The starting design was a 225-residue antibody Fv that sat against helices and an adjoining loop of its target, an HTH cro/C1-type domain-containing protein from the Terrabacteria group. All structures and effects were computed, not measured, with each effect drawn from a comparison of predicted interfaces.

Target sequence: MFWGVGKKRSKVGKLIDRMGYTQEDLAKASKVSRNTVSKICSDPDYLPSGSVIKKIMKAIRKIDEGAKTEDYFDI

Starting design: VH: EVTLKESGPALVKPTQTLTLTCTFSGFSLPRSILSIGWIRQPPGKALEWLANINLWDVEYYNPSLKNRLTISKDTSKNQVVLTMTNMDPVDTATYYCARLPGNLIVVWGQGTMVTVSS VL: DIQMTQSPSSLSASVGDRVTITCLASEDIDNKLAWYQQKPGKAPKLLIYAADTLESGVPSRFSGSGSGTDYTLTISSLQPEDFATYYCQQTYTSSITFGGGTKVEIK

Predicted complex (target, then binder):
């Protein structure tokens, strides 16, 4: 898994790109595996498990305090 | 716009621990958005990255120096602190703090020269 | 760690010359490559990121190119103020590494 693999970016991917963070930063901050974070950031259609979503959203709220799950995931 | 200012001793004796402080300021830069790190440059030599810390308190260290480095952040004081143990004359360098989102160094401090000698 | 090999280590050129500096990464870094300019006694300054994107305020005579492992900084018409040392840096991994630098001297 590497930053910028492929051309598609999910809403999560666009957020970390815009704010100047890497997928490795998010993986370490959320305690979600690098492979899963890469898929979350690169595949707009990927919907991870509820527990993974919760971990990702906790990290996102540090940079987007009012973030709702539906802002970033199609649920 | 962010400004960065390094502070710490100009002279350190071999075996001592170096402590450097980066004080940052700038409007629209709350503690939640900063990725701050340290780079050094021995006189006449190449740049060498040391460490950085981000908004989530994730720390990254140069693997060749990892056992000697500690980086920490005090957002209430707008400071990032680098500690480097067991200083040696080869560690004589200009030390820069820097803002480095996405591993890209976008803002450099002016640098502070640290000399390690008896 | 990704090793960055920069060449040449130094060069001399005249005002108006085209100057080319090469940076070779030990593995594919997917265009995650930055170039910095450092004048004597000053902190480095970002010139180019993402291999080919000029930072705001950088003169158009500077350009970056390359892909994979091979990257190039070009100054199309060297100016007296371009006397400096230039460094490449991979931004691909969090174990940040720089090239050894290229000192550009004006004849």
């Amino acid at each position: 898994m590497f930053w910028g693999v492929g051309k598609k970016r999910s809403k999560v991917g666009k957020l970390i790109d815009r704010m100047g963070y890497t997928q490795e930063d998010l993986a370490k901050a959320s305690k979600v595996s690098r492979n899963t974070v890469s898929k979350i950031c690169s595949d707009p259609d990927y919907l991870p498990s509820g527990s993974v979503i919760k971990k990702i959203m906790k990290a996102i709220r540090k940079i987007d305090e009012g973030a709702k799950t539906e802002d970033y995931f199609d649920i | 716009e962010v400004t960065l200012k390094e502070s710490g001793p100009a002279l350190v004796k071999p075996t001592q621990t170096l402590t450097l402080t980066c004080t940052f300021s700038g409007f629209s830069l709350p503690r939640s958005i900063l990725s701050i790190g340290w780079i050094r440059q021995p006189p006449g030599k190449a740049l060498e990255w040391l460490a950085n810390i981000n908004l989530w308190d994730v720390e990254y260290y140069n693997p060749s120096l990892k056992n000697r480095l500690t980086i920490s952040k005090d957002t209430s004081k707008n400071q990032v602190v680098l500690t480097m143990t067991n200083m040696d004359p080869v560690d004589t360098a200009t030390y820069y703090c820097a803002r480095l989102p996405g591993n890209l160094i976008v803002v450099w401090g002016q640098g502070t020269m640290v000399t390690v000698s008896s | 760690d990704i090793q960055m090999t920069q060449s040449p280590s130094s060069l001399s050129a005249s005002v108006g010359d085209r100057v080319t500096i090469t940076c070779l990464a030990s593995e594919d870094i997917d265009n995650k490559l930055a170039w910095y300019q450092q004048k004597p006694g000053k902190a480095p300054k970002l010139l180019i990121y993402a291999a080919d994107t000029l930072e705001s305020g950088v003169p158009s005579r500077f350009s970056g190119s390359g892909s994979g492992t091979d990257y190039t900084l070009t100054i199309s018409s060297l100016q007296p103020e371009d006397f400096a040392t230039y460094y490449c840096q991979q931004t691909y991994t969090s174990s940040i590494t720089f090239g050894g630098g290229t000192k550009v001297e004006i004849k």

Binder residues carry the prefix H: (heavy chain) or L: (light chain), and unprefixed residues belong to the target. Numbering is sequential along each chain.

CDR-H2 made most of the contacts. H:Trp56 lay among Tyr21, Asp25, Leu26, Ala29, Ala59, Lys62 and Ile63, while H:Asn54 and H:Tyr60 hydrogen-bonded to Asp25 and H:Val58 rested on Lys28 and Ala29. CDR-H3 met the target loop at Gly20, and L:Ser94 hydrogen-bonded to Glu24. Each mutant was made from, and compared with, the best design so far.

The L:p.Tyr92Lys mutant's predicted affinity for the target was maintained. Neither side chain made a steady target contact from this CDR-L3 position, although the pose shifted. The starting design was retained.

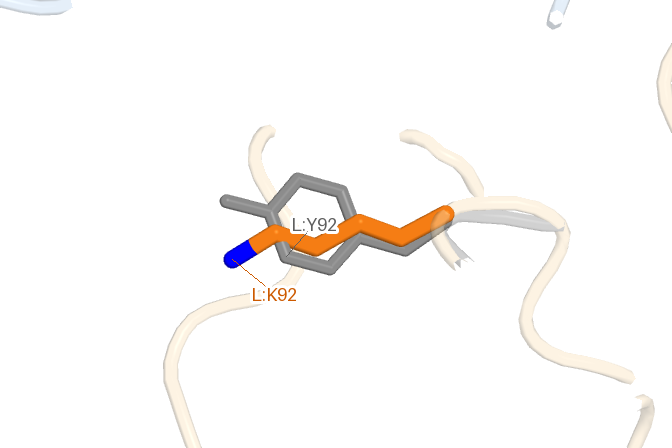
L:p.Tyr92Lys, with the old binder laid onto the new pose, the old side chain gray and the new one orange; target residues, blue in close-ups, are too distant to appear here. In every panel, a dashed line is a polar contact in that particular model; a bond that most other predictions lack is treated as absent in the text.

The H:p.Tyr60Gly mutant, set against the starting design, was a far weaker binder in the prediction. Tyrosine had packed against Glu24, Asp25 and Lys28 and hydrogen-bonded to the side chain and backbone of Asp25. With glycine no reliable pose emerged, probably because nothing replaced the ring against the helix.

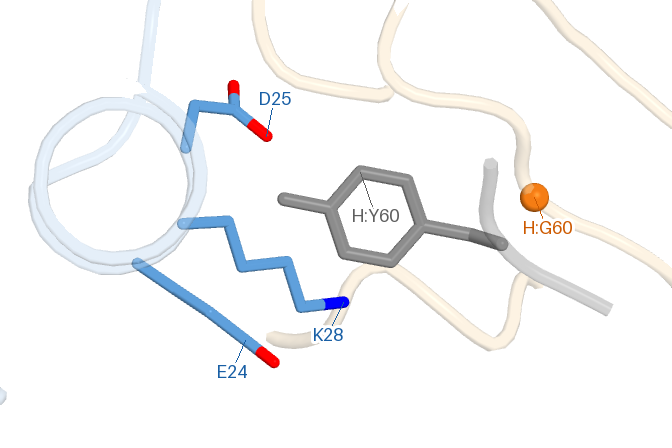
H:p.Tyr60Gly with target Glu24, Asp25 and Lys28.

Binding was modelled for H:p.Tyr60Gln, which hurt it severely. The complex could not be placed with confidence. Glutamine can form hydrogen bonds, so polar groups alone appeared to be no substitute for the ring.

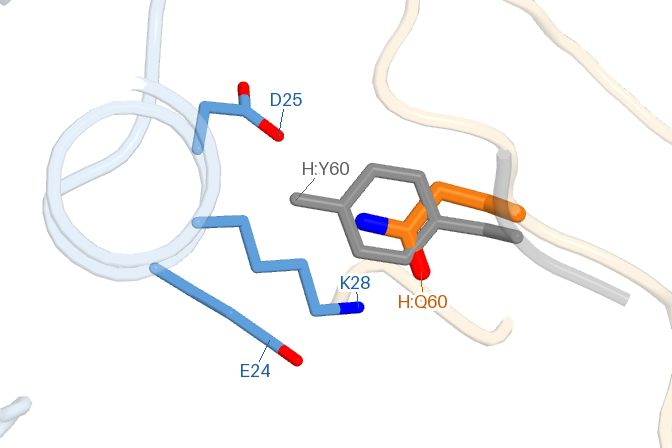
H:p.Tyr60Gln with target Glu24, Asp25 and Lys28.

Introducing H:p.Pro101His in CDR-H3 gave an improvement in predicted binding. Histidine kept proline's contact with Gly20 and added a hydrogen bond to the Asp17 backbone. That bond, which proline's side chain cannot make, plausibly explained the gain, and the swap was carried forward.

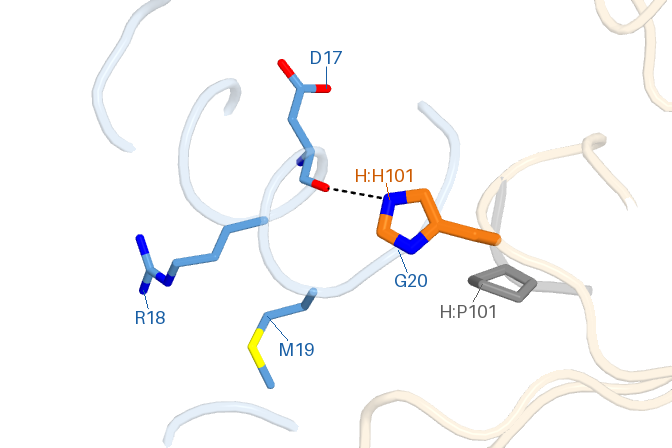
H:p.Pro101His with target Asp17, Arg18, Met19 and Gly20.

The H:p.Tyr60His mutant's computed binding underperformed that of the best design so far. Histidine still hydrogen-bonded to Asp25, but tyrosine's packing and backbone bond were gone, and H:Val58 lost contact with Ala29. The smaller, more polar ring apparently covered the helix less well.

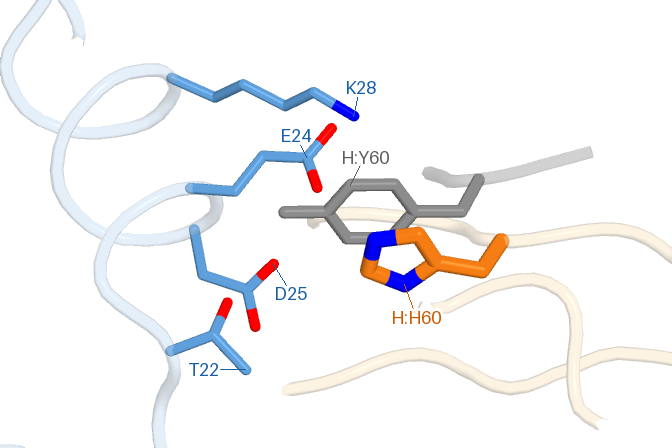
H:p.Tyr60His with target Thr22, Glu24, Asp25 and Lys28.

The L:p.Ser94Lys mutant's predicted affinity decreased. This CDR-L3 position traded its hydrogen bond to Glu24 for contact with Thr22 and a salt bridge to Asp25. The new charge pair may not have repaid the cost of confining a long, flexible side chain beside an aspartate already engaged by CDR-H2.

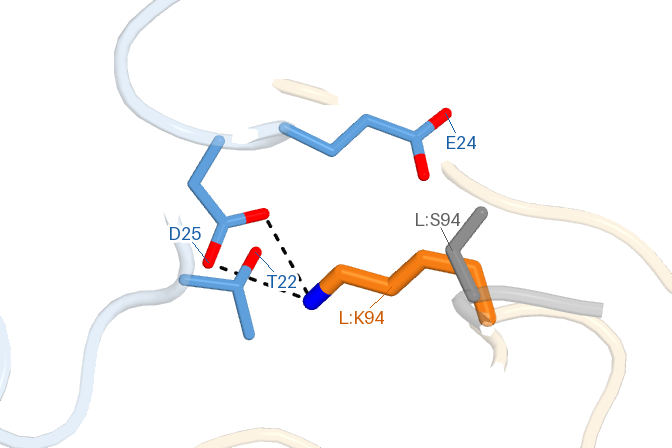
L:p.Ser94Lys with target Thr22, Glu24 and Asp25.

The H:p.Leu34Gly mutant, set against the best design so far, was predicted to be a stronger binder. The CDR-H1 leucine had only grazed Tyr21, whereas glycine hydrogen-bonded to it through the backbone, and H:Leu55 gained contact with Lys62. Removing the side chain probably let the main chain approach Tyr21. The swap was kept.

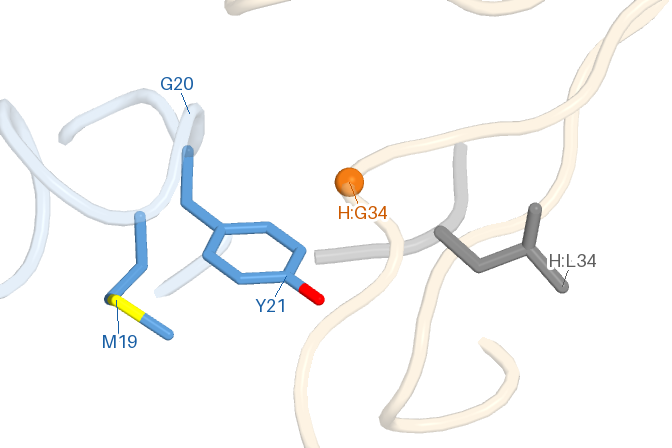
H:p.Leu34Gly with target Met19, Gly20 and Tyr21.

Binding was computed for H:p.Tyr60Glu, which weakened it greatly. No dependable pose was found. A likely reason was that the swap both removed the ring and brought a negative charge toward Glu24 and Asp25.

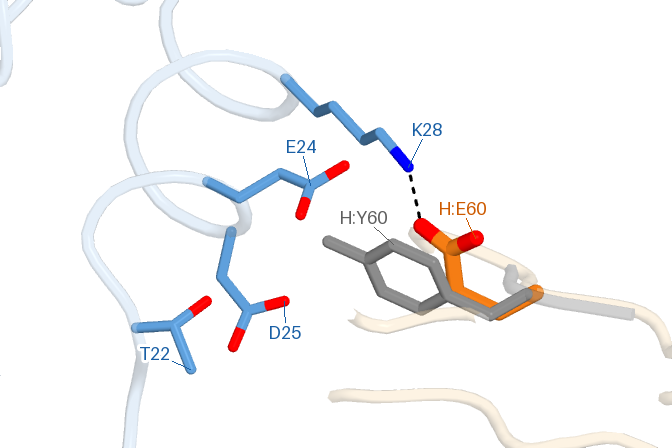
H:p.Tyr60Glu with target Thr22, Glu24, Asp25 and Lys28.

Introducing H:p.Ser32Asn in CDR-H1 produced no appreciable shift in predicted binding. Serine had brushed Met19 and Tyr21, and asparagine touched Arg18 and Met19 just as lightly. A salt bridge from H:Arg31 to Glu65 disappeared, but so did a close approach of like charges between L:Lys32 and Lys7, perhaps offsetting it. Serine was retained.

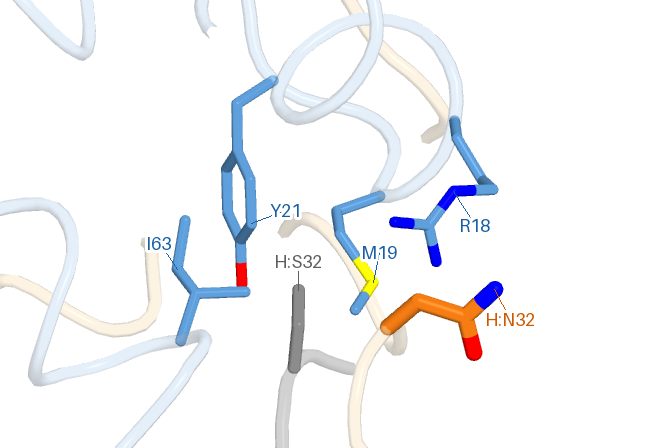
H:p.Ser32Asn with target Arg18, Met19, Tyr21 and Ile63.

The H:p.Asn54Phe mutant's modelled binding fell far short of the best design so far. Asparagine had lain against Tyr21 and hydrogen-bonded to Asp25, while the mutant had no trustworthy pose. Phenylalanine cannot make that bond and was probably too bulky for the space.

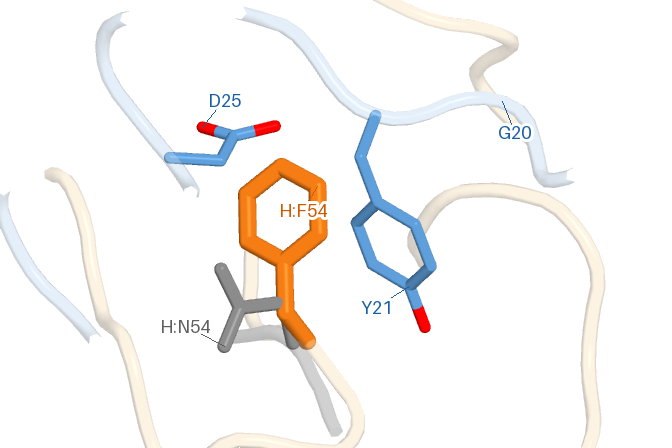
H:p.Asn54Phe with target Gly20, Tyr21 and Asp25.

The H:p.Val58Tyr mutant's expected affinity decreased. Tyrosine packed against Lys28 and hydrogen-bonded to it, but gave up valine's contact with Ala29. H:Trp56 also lost Leu26 and H:Tyr60 lost Lys28, suggesting that the large ring disturbed its neighbours. A new contact between H:Arg31 and Ile63 and the separation of L:Lys32 from Lys7 did not compensate.

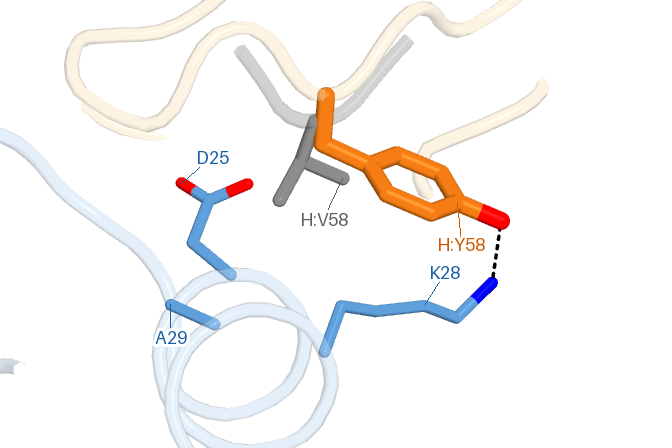
H:p.Val58Tyr with target Asp25, Lys28 and Ala29.

The H:p.Tyr60Lys mutant, compared with the best design so far, was a much weaker predicted binder. A salt bridge to Asp25 replaced tyrosine's hydrogen bonds and its packing against Glu24 and Lys28, and H:Leu55 lost Lys62. Even a complementary charge seemed unable to stand in for a broad, flat side chain.

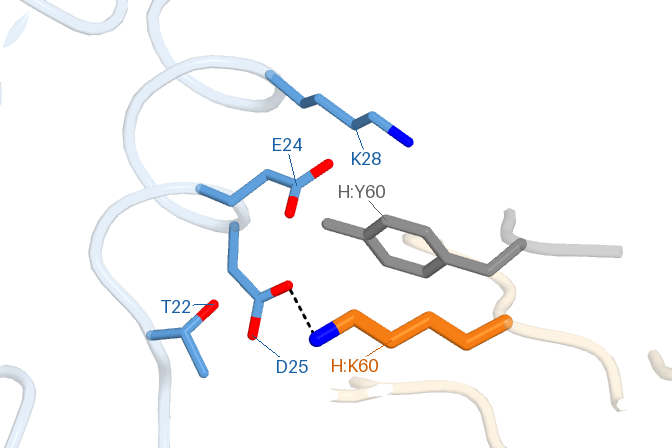
H:p.Tyr60Lys with target Thr22, Glu24, Asp25 and Lys28.

Binding was modelled for H:p.Gly102Ser in CDR-H3, which helped it. Serine preserved the backbone-to-backbone hydrogen bond with Gly20 and added a bond to the Tyr21 backbone, while H:Arg31 gained contact with Ile63. The extra attachment probably steadied CDR-H3 on the target loop, and the swap was carried forward.

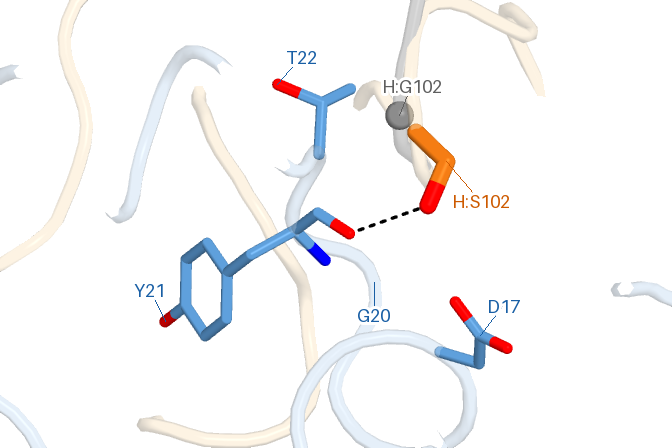
H:p.Gly102Ser with target Asp17, Gly20, Tyr21 and Thr22.

Introducing H:p.Trp56Tyr brought a large decline in predicted binding. Tyrosine kept the hydrogen bond to the Ala59 backbone and the packing against Tyr21, Ala29, Ala59 and Lys62, but no longer reached Asp25, Leu26 or Ile63. The bonds from H:Gly34 to Tyr21 and H:His101 to Asp17 also vanished, as did the contact of H:Leu55 with Lys62. The larger indole thus appeared both to fill this site and to seat the surrounding loops.

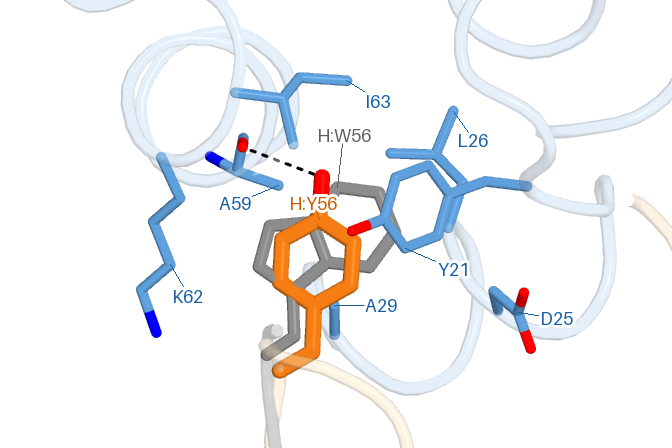
H:p.Trp56Tyr with target Tyr21, Asp25, Leu26, Ala29, Ala59, Lys62 and Ile63.

The H:p.Tyr60Phe mutant's computed binding paralleled that of the best design so far. Phenylalanine lay against Glu24, Asp25 and Lys28 without tyrosine's hydrogen bonds, while H:Arg31 lost Ile63 and H:Trp56 lost Leu26. This implied that the ring mattered more than its hydroxyl. Tyrosine was retained.

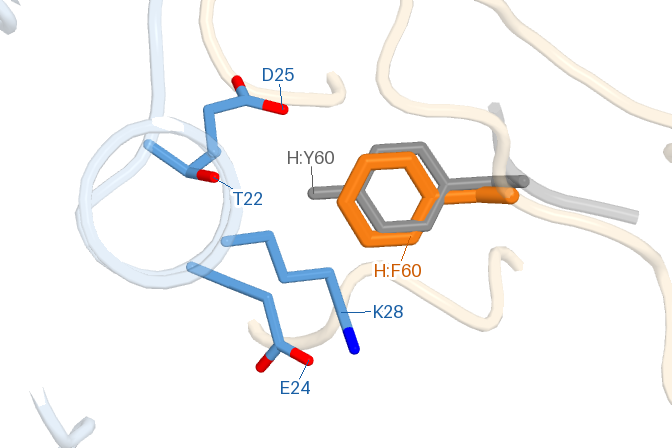
H:p.Tyr60Phe with target Thr22, Glu24, Asp25 and Lys28.

The H:p.Ser32Phe mutant's predicted affinity was essentially unchanged. A glancing contact with Met19 gave way to a hydrogen bond from the binder's backbone to Tyr21, and H:Ile33 came to rest on Met19. The contacts did not explain why these additions brought no benefit, and the swap was not kept.

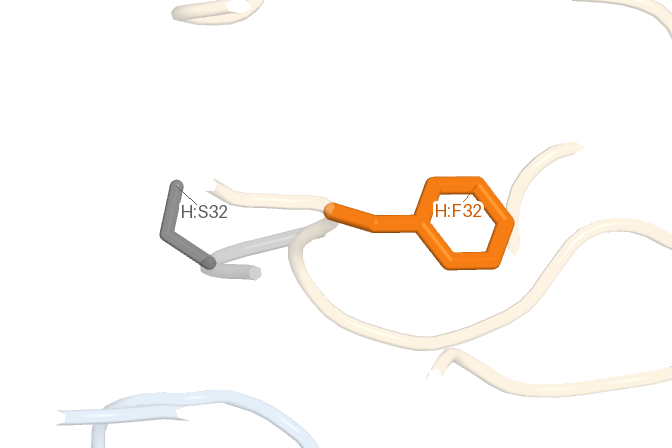
H:p.Ser32Phe, with the old binder laid onto the new pose and no target residue near enough to draw.

The H:p.Leu55Val mutant, set against the best design so far, was a stronger binder in the prediction. Valine kept the CDR-H2 leucine's contacts with Tyr21 and Lys62 but not Ile63, and H:Trp56 lost Leu26. These losses did not account for the gain, although a compact, β-branched side chain may have suited the loop better. The swap was adopted.

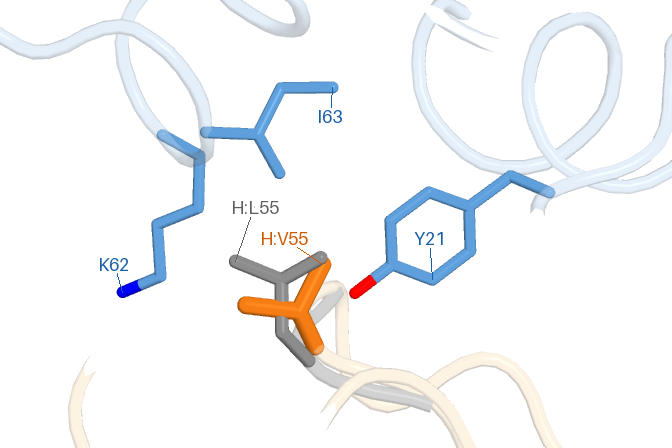
H:p.Leu55Val with target Tyr21, Lys62 and Ile63.

Binding was computed for H:p.Val55Ser, which hurt it. Serine hydrogen-bonded to Tyr21 in place of valine's packing against Tyr21 and Lys62. H:Trp56 regained Leu26, but the bonds from H:Gly34 to Tyr21 and H:Asn54 to Asp25 were lost. Some nonpolar bulk seemed necessary to keep those neighbours in position.

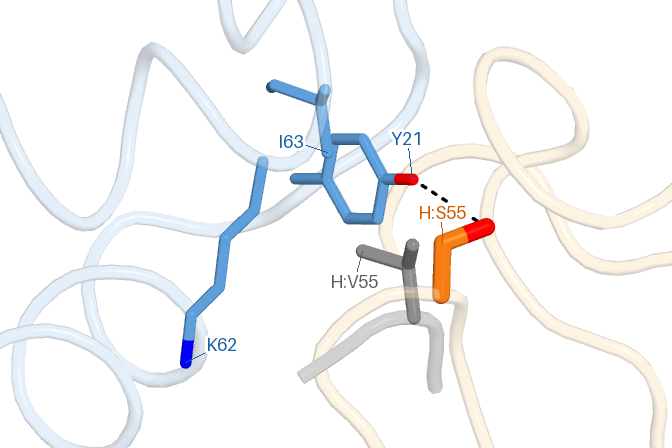
H:p.Val55Ser with target Tyr21, Lys62 and Ile63.

The best design overall combined H:p.Leu34Gly, H:p.Leu55Val, H:p.Pro101His and H:p.Gly102Ser with an unchanged light chain. Its interface was modelled with confidence, and its predicted binding was far better than that of the starting design.

Final design: VH: EVTLKESGPALVKPTQTLTLTCTFSGFSLPRSIGSIGWIRQPPGKALEWLANINVWDVEYYNPSLKNRLTISKDTSKNQVVLTMTNMDPVDTATYYCARLHSNLIVVWGQGTMVTVSS VL: DIQMTQSPSSLSASVGDRVTITCLASEDIDNKLAWYQQKPGKAPKLLIYAADTLESGVPSRFSGSGSGTDYTLTISSLQPEDFATYYCQQTYTSSITFGGGTKVEIK

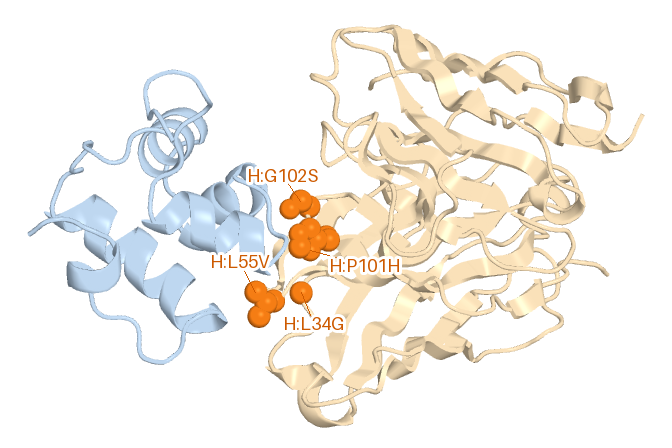
The whole final complex, with the target pale blue, the binder pale orange and the side chains that differ from the start as orange spheres.

Taken together, the predictions favored an interface carried by CDR-H2. They called for tryptophan at H:56 among the target helices, a six-membered aromatic ring (tyrosine or phenylalanine) at H:60 across Glu24, Asp25 and Lys28, and a small, polar asparagine at H:54 beside Asp25. Compact, nonpolar valine was the best residue tried at both H:55 and H:58. Around this core they favored hydrogen bonds to the stretch from Asp17 to Tyr21, supplied by the glycine backbone at H:34, histidine at H:101 and serine at H:102, along with serine at L:94 for Glu24. H:32 and L:92 tolerated the swaps tried without benefit. The predictions argued against shrinking the ring at H:56, using a smaller or nonaromatic side chain at H:60, placing bulky aromatics at H:54 or H:58, putting serine at H:55, and trading existing contacts for a lysine salt bridge to Asp25.